# Minibinder variants against alkaline shock protein 23

Target, alkaline shock protein 23 (Terrabacteria group): MEENNIIDDYGSVKISEEVVAIIAGIAATDVPGVAGMSGGIAGGIAEILGRKNLSKGVKVEVGEKEAAIDLYIIVEYGARIPEVAWDIQDKVKSTVQEMTGLNVVEVNIHIQGVNFDKEIKKDSETK

Starting binder: SVSRAALERLLKKLLATYKILFAMFEADPSDDDVMRNVSAYAMVVLFAAKALGKTEDFEKVKQAYRDLAEKYGYEGYIAYAYINQ

Here is the predicted structure of the unmutated complex.
Amino acid sequence: MEENNIIDDYGSVKISEEVVAIIAGIAATDVPGVAGMSGGIAGGIAEILGRKNLSKGVKVEVGEKEAAIDLYIIVEYGARIPEVAWDIQDKVKSTVQEMTGLNVVEVNIHIQGVNFDKEIKKDSETK
Amino acid sequence: SVSRAALERLLKKLLATYKILFAMFEADPSDDDVMRNVSAYAMVVLFAAKALGKTEDFEKVKQAYRDLAEKYGYEGYIAYAYINQ
């Protein structure tokens, strides 16, 4: 998919890691059971207005053709952590690979906390 | 592979964030930190639009970013090099 070599050659390696971190963070927060990223409110508008680093909670190392991603996640209360972690790994790997062309060799999930602020009593019992 | 619906949802979120960052920079064009985020989000939006084949969205973001970078002297960021190939 991605064949653009200019991303790799200059200051672009550092910007490419930021790009990968943004993709990974947004993809991860789209997974059911994820409340947000550690150190931020999942890169939402509130963080933009506060001018905070929008890739907090993601650590990325980019080689020539590979990426290794570490995600620091807050989960929803009652989430099935193994299922959520698998879903995050799958979604982040596929999204980053499709958008950037990098081979994602690992996606490491670090559960940093649980969000207790809302009940996990949604419509699961009647729907 | 990533479903098209998931990529469209991603593009919508990215584009909303990009537009806010773009407006924040125009309100304070001396803020290098905001411009770094504008550049990073421009790249990600362009990648998502390209993956989805959304040529109109791609061209709109490309034109807006090029104009912003040229107006304020930020041609040295990678997003500018990418869009001027």
């Amino acid at each position: 998919m991605e064949e653009n070599n200019i991303i790799d050659d200059y200051g672009s390696v550092k910007i490419s890691e930021e790009v990968v971190a943004i993709i990974a963070g947004i993809a991860a927060t789209d997974v059911p059971g994820v409340a947000g990223m550690s150190g931020g409110i999942a890169g939402g508008i509130a963080e933009i207005l506060g001018r905070k680093n929008l890739s907090k909670g993601v650590k990325v190392e980019v080689g020539e053709k590979e990426a290794a991603i570490d995600l620091y996640i807050i989960v929803e209360y009652g989430a099935r952590i193994p299922e959520v972690a698998w879903d995050i790994q799958d979604k982040v790997k596929s999204t980053v690979q499709e958008m950037t062309g990098l081979n994602v060799v690992e996606v490491n999930i670090h559960i940093q906390g649980v969000n207790f602020d809302k009940e996990i009593k949604k419509d699961s019992e009647t729907k | 592979s990533v479903s098209r619906a998931a990529l469209e949802r991603l593009l919508k979120k990215l584009l909303a964030t990009y537009k806010i960052l773009f407006a924040m920079f125009e309100a304070d064009p001396s803020d290098d930190d905001v411009m770094r985020n504008v550049s990073a989000y421009a790249m990600v939006v362009l990648f998502a639009a390209k993956a989805l084949g959304k040529t109109e969205d791609f061209e709109k973001v490309k034109q807006a970013y090029r104009d912003l970078a040229e107006k304020y002297g930020y041609e040295g960021y990678i997003a500018y090099a990418y869009i001027n190939q």

All structures and binding effects described here come from computation, not from measurement.

## 1. Y41F and F47E

With Y41F and F47E in helix 2, this design is predicted to bind worse than the starting binder, which serves as the template. In the template, Y41 rests against target I22 and F47 against target M99, but the variant cannot be placed reliably. A carboxylate beside methionine is a plausible cost, although the loss of the tyrosine hydroxyl may also matter. Neither mutation is kept.

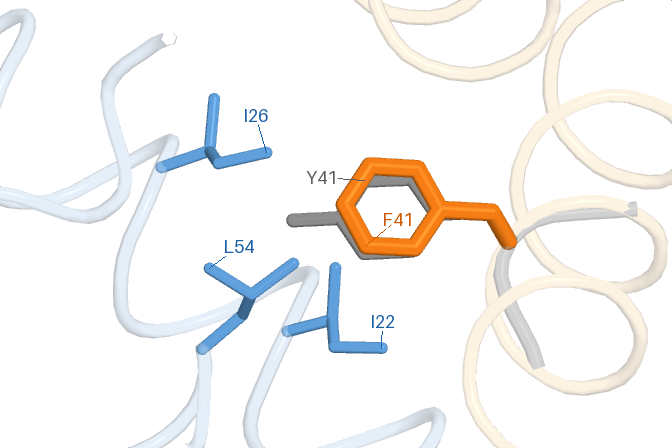
Y41F laid onto the template's pose near target I22, I26 and L54, with the old side chain gray, the new one orange and target residues blue. Only one of the repeated predictions is pictured each time, with dashes for its possible hydrogen bonds; the text counts only contacts that most of the models share.

## 2. A40N

A40N, in helix 2, is expected to give a much stronger binder. The alanine only grazes target E18, V19 and I22, whereas asparagine hydrogen-bonds to E18 and lies against V19. The longer, polar side chain probably helps by reaching a carboxylate to which a methyl group can offer nothing. Elsewhere, binder Q85 gains a hydrogen bond to the backbone of target Y10, and binder L10 trades target M99 for D30. This design becomes the template.

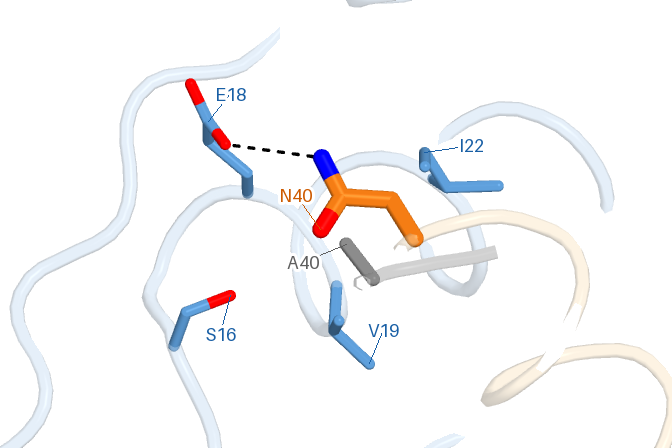
A40N with target S16, E18, V19 and I22.

## 3. N37T

The helix 2 mutation N37T makes predicted binding much worse. Asparagine fits against target G43 and I48, while threonine holds no lasting contact, and the hydrogen bond from binder Q85 to target Y10 also disappears. Threonine branches close to the backbone and may lack the reach to fill this spot. The template keeps N37.

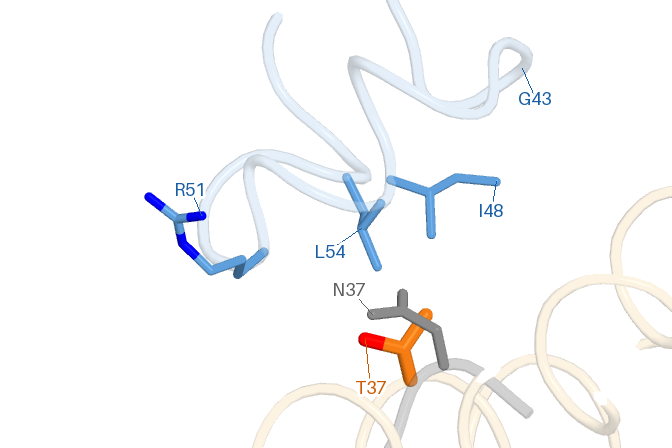
N37T with target G43, I48, R51 and L54.

## 4. N37V and Y41F

Combining N37V with Y41F gives a design predicted to bind far worse. Both original helix 2 residues touch target G43, with N37 also meeting target I48 and Y41 meeting target I22. No dependable arrangement emerges for the variant. Valine is branched like the threonine of design 3 and may share its problem, but its effect cannot be separated from that of Y41F. Both are dropped.

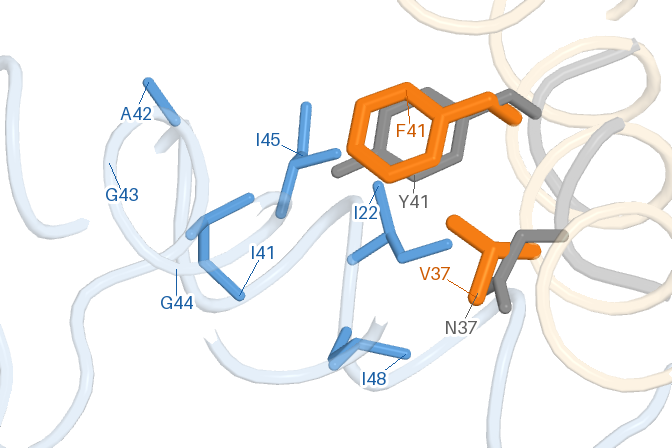
Y41F and N37V with target I22, I41, A42, G43, G44, I45 and I48.

## 5. K13H and Q85T

A much weaker binder is expected from K13H in helix 1 together with Q85T at the C terminus. Binder K13 lies along target I26 and forms a salt bridge with target D30, while histidine, shorter and mostly neutral, merely brushes target L54. Threonine loses the hydrogen bonding of Q85 to the backbone of target Y10 and G11, and the binder moves on the target. Either loss could contribute, and the template is unchanged.

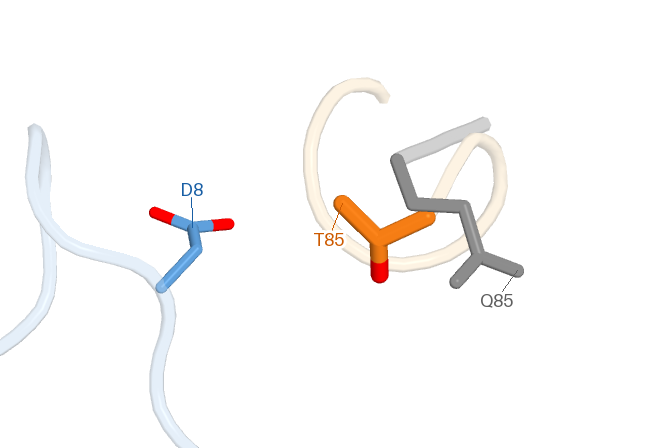
Q85T near target D8, with the old binder laid onto the new pose.

## 6. F47L and I78P

The design carrying F47L in helix 2 and I78P in helix 4 is predicted to bind better. Phenylalanine contacts target I15, V19, M99 and T100, of which leucine retains M99. Proline largely gives up the isoleucine's contact with target V13 and K14. These reduced contacts do not explain the gain, and neither mutation can be credited alone. Both join A40N in the template.

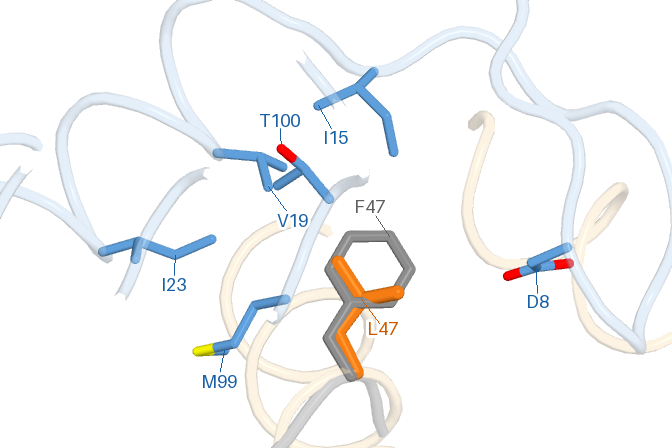
F47L with target D8, I15, V19, I23, M99 and T100.

## 7. L14I

L14I, in helix 1, leaves predicted binding about the same. Either isomer sits against target I26, so the hydrophobic contact appears to tolerate a change in branching. Nearby, binder L10 leaves target A27 and D30 for M99. The mutation is not carried forward.

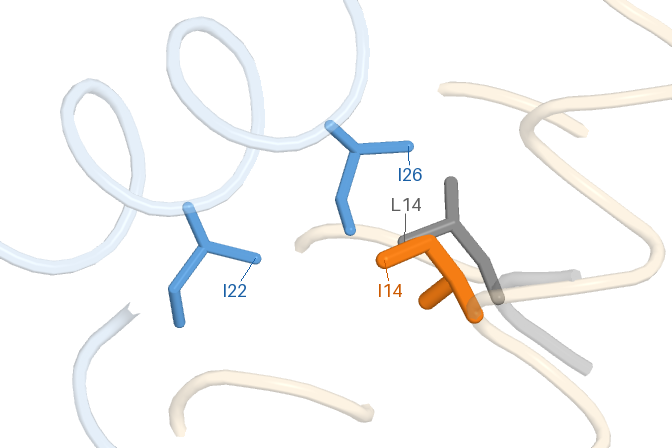
L14I with target I22 and I26.

## 8. Q85R

With Q85R at its C terminus, the design is expected to bind about as well as the template. Glutamine touches target Y10 and G11 and hydrogen-bonds to the Y10 backbone. Arginine instead forms a salt bridge with target D8 and leans on target V13. One polar attachment seems to substitute for another, and Q85 stays.

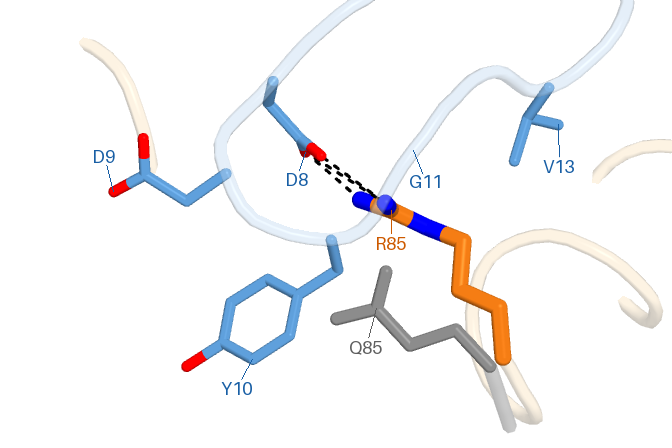
Q85R with target D8, D9, Y10, G11 and V13.

## 9. L10K and E59F

L10K in helix 1 and E59F in helix 3 yield a design predicted to bind much worse. Binder L10 contacts target I26, A27 and D30. The new lysine still touches I26 and pairs with D30, but binder K13 loses its hold on both, which suggests that the lysines compete. Binder position 59 goes from a faint touch on target Y10 to no stable contact, and may share responsibility. Neither mutation is adopted.

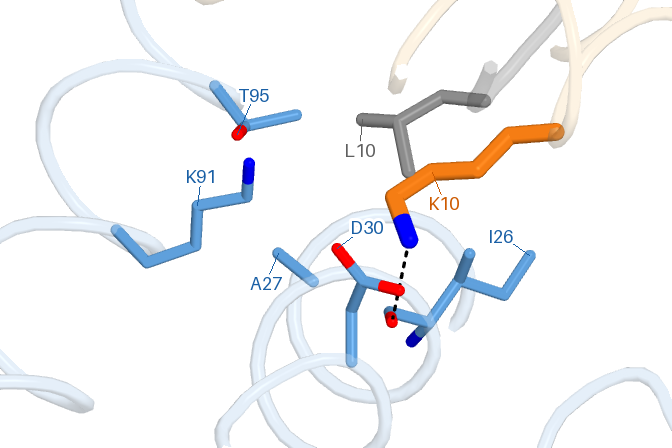
L10K with target I26, A27, D30, K91 and T95.

## 10. L47V

Shortening a helix 2 side chain with L47V is expected to produce a far weaker binder. Leucine presses against target M99, whereas valine hardly reaches M99 or T100. The salt bridge between binder R36 and target E18 is lost too. Hydrophobic character alone seems insufficient here without the length to reach the methionine. L47 remains in the template.

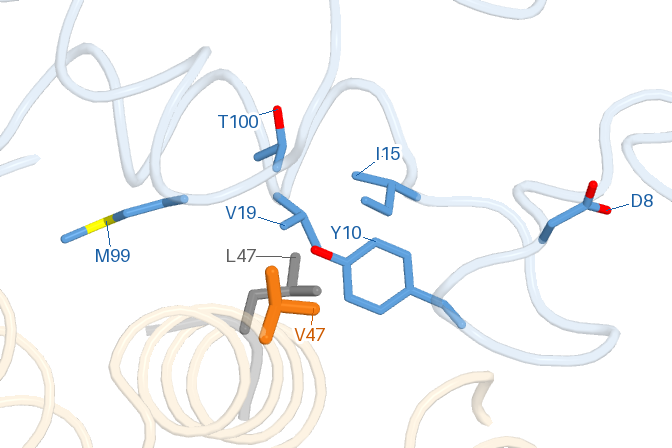
L47V with target D8, Y10, I15, V19, M99 and T100.

## 11. V2Q and P78A

Predicted binding is essentially unchanged by V2Q in the N-terminal loop and P78A in helix 4. Glutamine gives up the valine's contact with target T95, and alanine, like proline, only skims target V13 and K14. Binder L47 and Y82 pick up target I6 and D8, respectively, which may offset the loss. The template stays as it is.

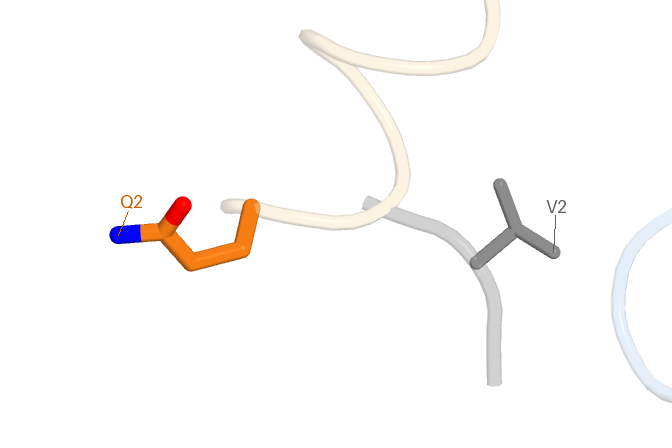
V2Q with the old binder laid onto the new pose and no target residue close enough to draw.

## 12. K13F

The K13F design, altered in helix 1, is predicted to bind far worse. Phenylalanine preserves the contact with target I26 but cannot form the salt bridge with target D30. The binder settles differently, and its A48 loses target M99. Lysine probably suits this site because it offers both a hydrocarbon stem for the isoleucine and a charged tip for the aspartate. K13 is retained.

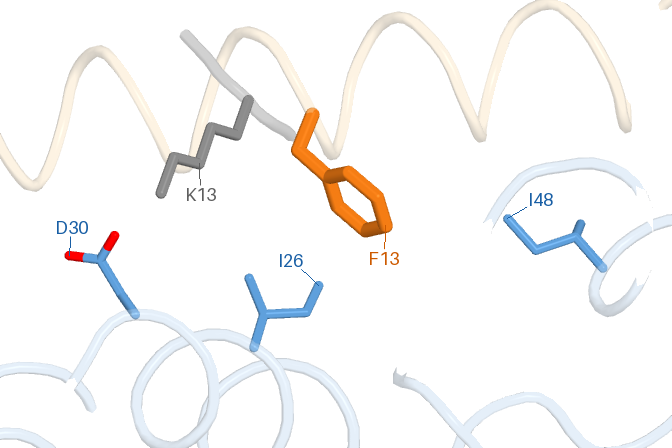
K13F with target I26, D30 and I48.

## 13. K13I and L47V

Together, K13I and L47V are expected to make a much weaker binder. In the template, K13 engages target I26 and D30 and L47 engages target M99, but the variant's placement is too uncertain to assign contacts. L47V is already costly alone in design 10, and isoleucine removes the charge that design 12 suggests is important. Neither is kept.

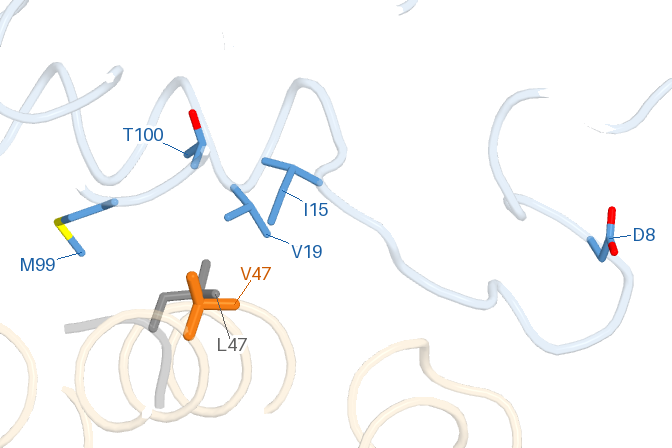
L47V with target D8, I15, V19, M99 and T100.

## 14. K50R

With K50R in helix 2, the design is predicted to bind no better or worse. Lysine sits at the fringe of target D8, D9 and Y10, and arginine forms a salt bridge with D8. As in design 8, pairing with this aspartate brings no evident benefit, perhaps because water competes for the charges. The template keeps K50.

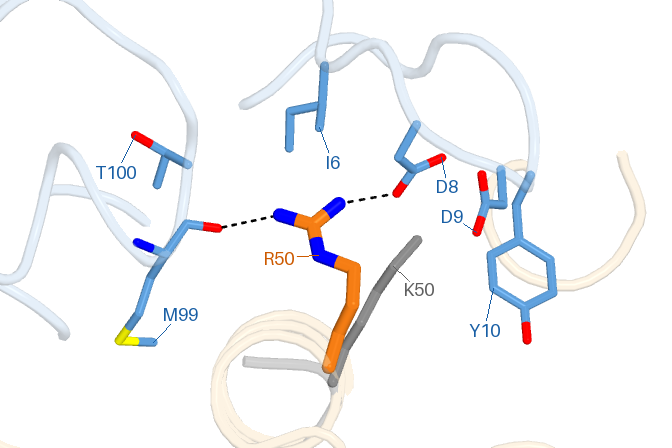
K50R with target I6, D8, D9, Y10, M99 and T100.

## 15. Y82M

A binder of similar strength is expected from Y82M in helix 4. Tyrosine lies against target Y10 and V13, and methionine keeps only V13. Meanwhile, binder T17, L21 and M24 gain contact with target I48, L54 and L49, respectively. The aromatic ring appears dispensable, but the mutation is not taken forward.

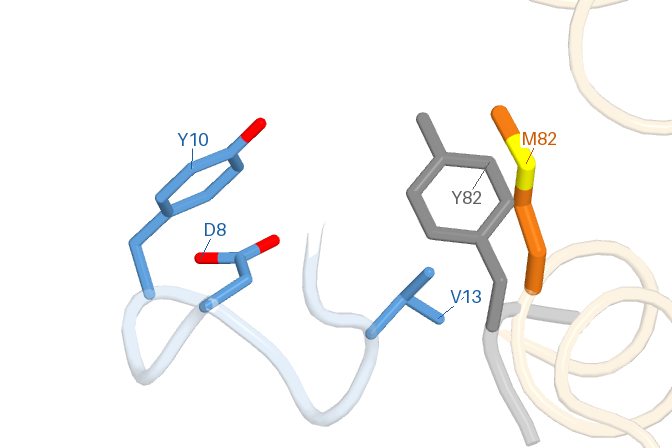
Y82M with target D8, Y10 and V13.

## 16. R9W

R9W, in helix 1, gives a design predicted to bind much worse. Arginine forms a salt bridge with target D30, despite lying near the positive charge of target K91. Tryptophan covers target I26 and D30 without pairing charges, while binder L10 loses target A27 and D30 and binder K13 loses target I26. The likely costs are the missing salt bridge and a bulky ring displacing its neighbors. R9 stays.

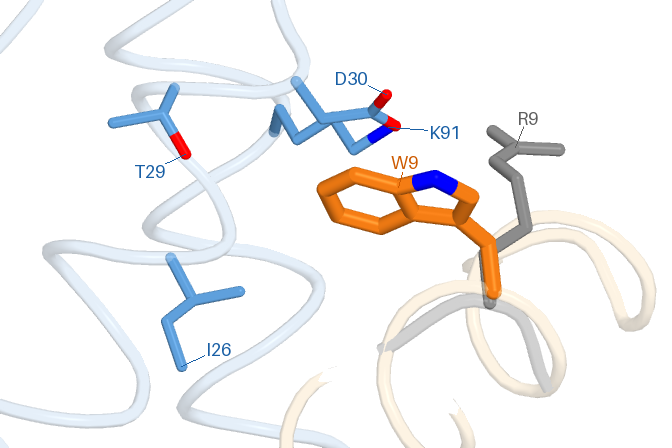
R9W with target I26, T29, D30 and K91.

## 17. L14H and L21I

The helix 1 pair L14H and L21I is expected to give a far weaker binder. In the template, L14 touches target I26, while L21 only approaches target G43 and I48. The variant yields no trustworthy model of the complex. A polar ring may be poorly suited to the surface of target I26, though an effect of L21I cannot be excluded. Both are discarded.

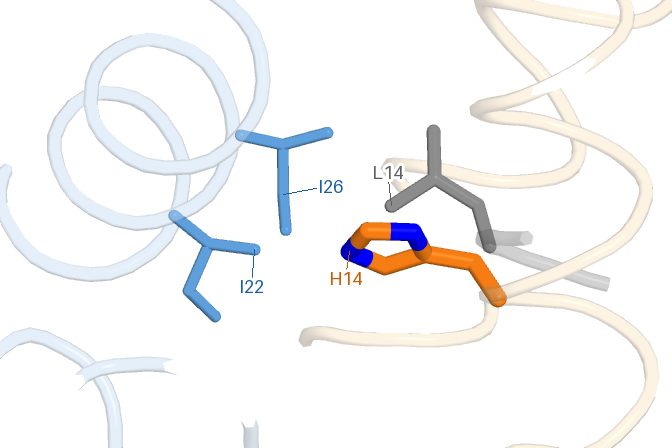
L14H with target I22 and I26.

## 18. L14A and M24D

With L14A and M24D in helix 1, the design is predicted to bind better. Alanine keeps only a trace of the leucine's contact with target I26, and aspartate loses the methionine's contact with target I48. The binder repositions, with its L10 moving from target A27 and D30 to M99 and its V44 leaving target V19. Smaller side chains may allow a better overall fit, but the contacts do not establish why, or which mutation is responsible. Both enter the template.

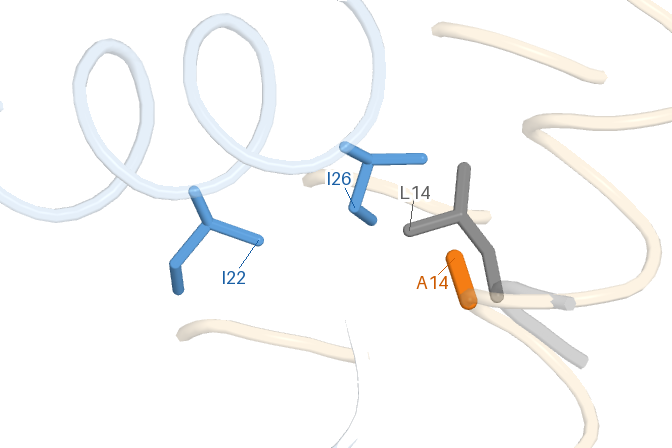
L14A with target I22 and I26.

## 19. A81I

A81I, in helix 4, makes little difference to predicted binding. Alanine lightly touches target V13, and the larger isoleucine finds no consistent partner. The binder shifts and its Y82 meets target Y10, but extra bulk at position 81 seems to add nothing. The mutation is not kept.

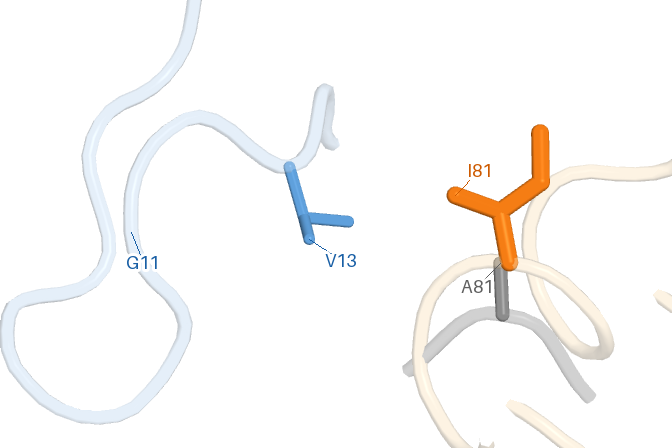
A81I with target G11 and V13.

## The final design and what the target favors

Design 18 ranks best overall. It carries L14A, M24D, A40N, F47L and I78P, has a confidently modelled interface, and is predicted to bind far better than the starting binder.

Final binder: SVSRAALERLLKKALATYKILFADFEADPSDDDVMRNVSNYAMVVLLAAKALGKTEDFEKVKQAYRDLAEKYGYEGYPAYAYINQ

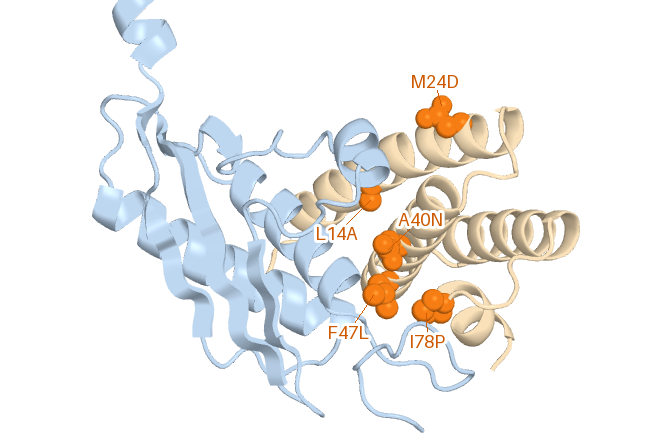
The whole final complex, with the target pale blue, the binder pale orange and side chains that differ from the start as orange spheres.

The predictions favor a hydrophobic core supplied by binder helices 1 and 2. Binder L7, L10, L47 and A48 gather around target M99, with L10 also reaching target I26, while binder Y41, M43 and V44 cover target V19, I22 and I23. At position 47, leucine is strongly preferred to the shorter valine.

Around this core, the predictions favor specific polar partners: positive R9 and K13 for target D30, and a hydrogen-bonding N40 for target E18, which also pairs with binder R36. Asparagine is preferred at binder position 37 as well. Small residues at 14 and 24 and proline at 78 are favored as parts of pairs, so their separate value is unknown.

Added salt bridges to target D8 and the changes tried at binder positions 81 and 82 bring no predicted gain. The models argue against uncharged replacements at binder positions 9 and 13 and short, branched side chains at 37 and 47. Charge at 10 or 47, histidine at 14 and phenylalanine at 41 also appear in designs predicted to bind worse, though only alongside other mutations.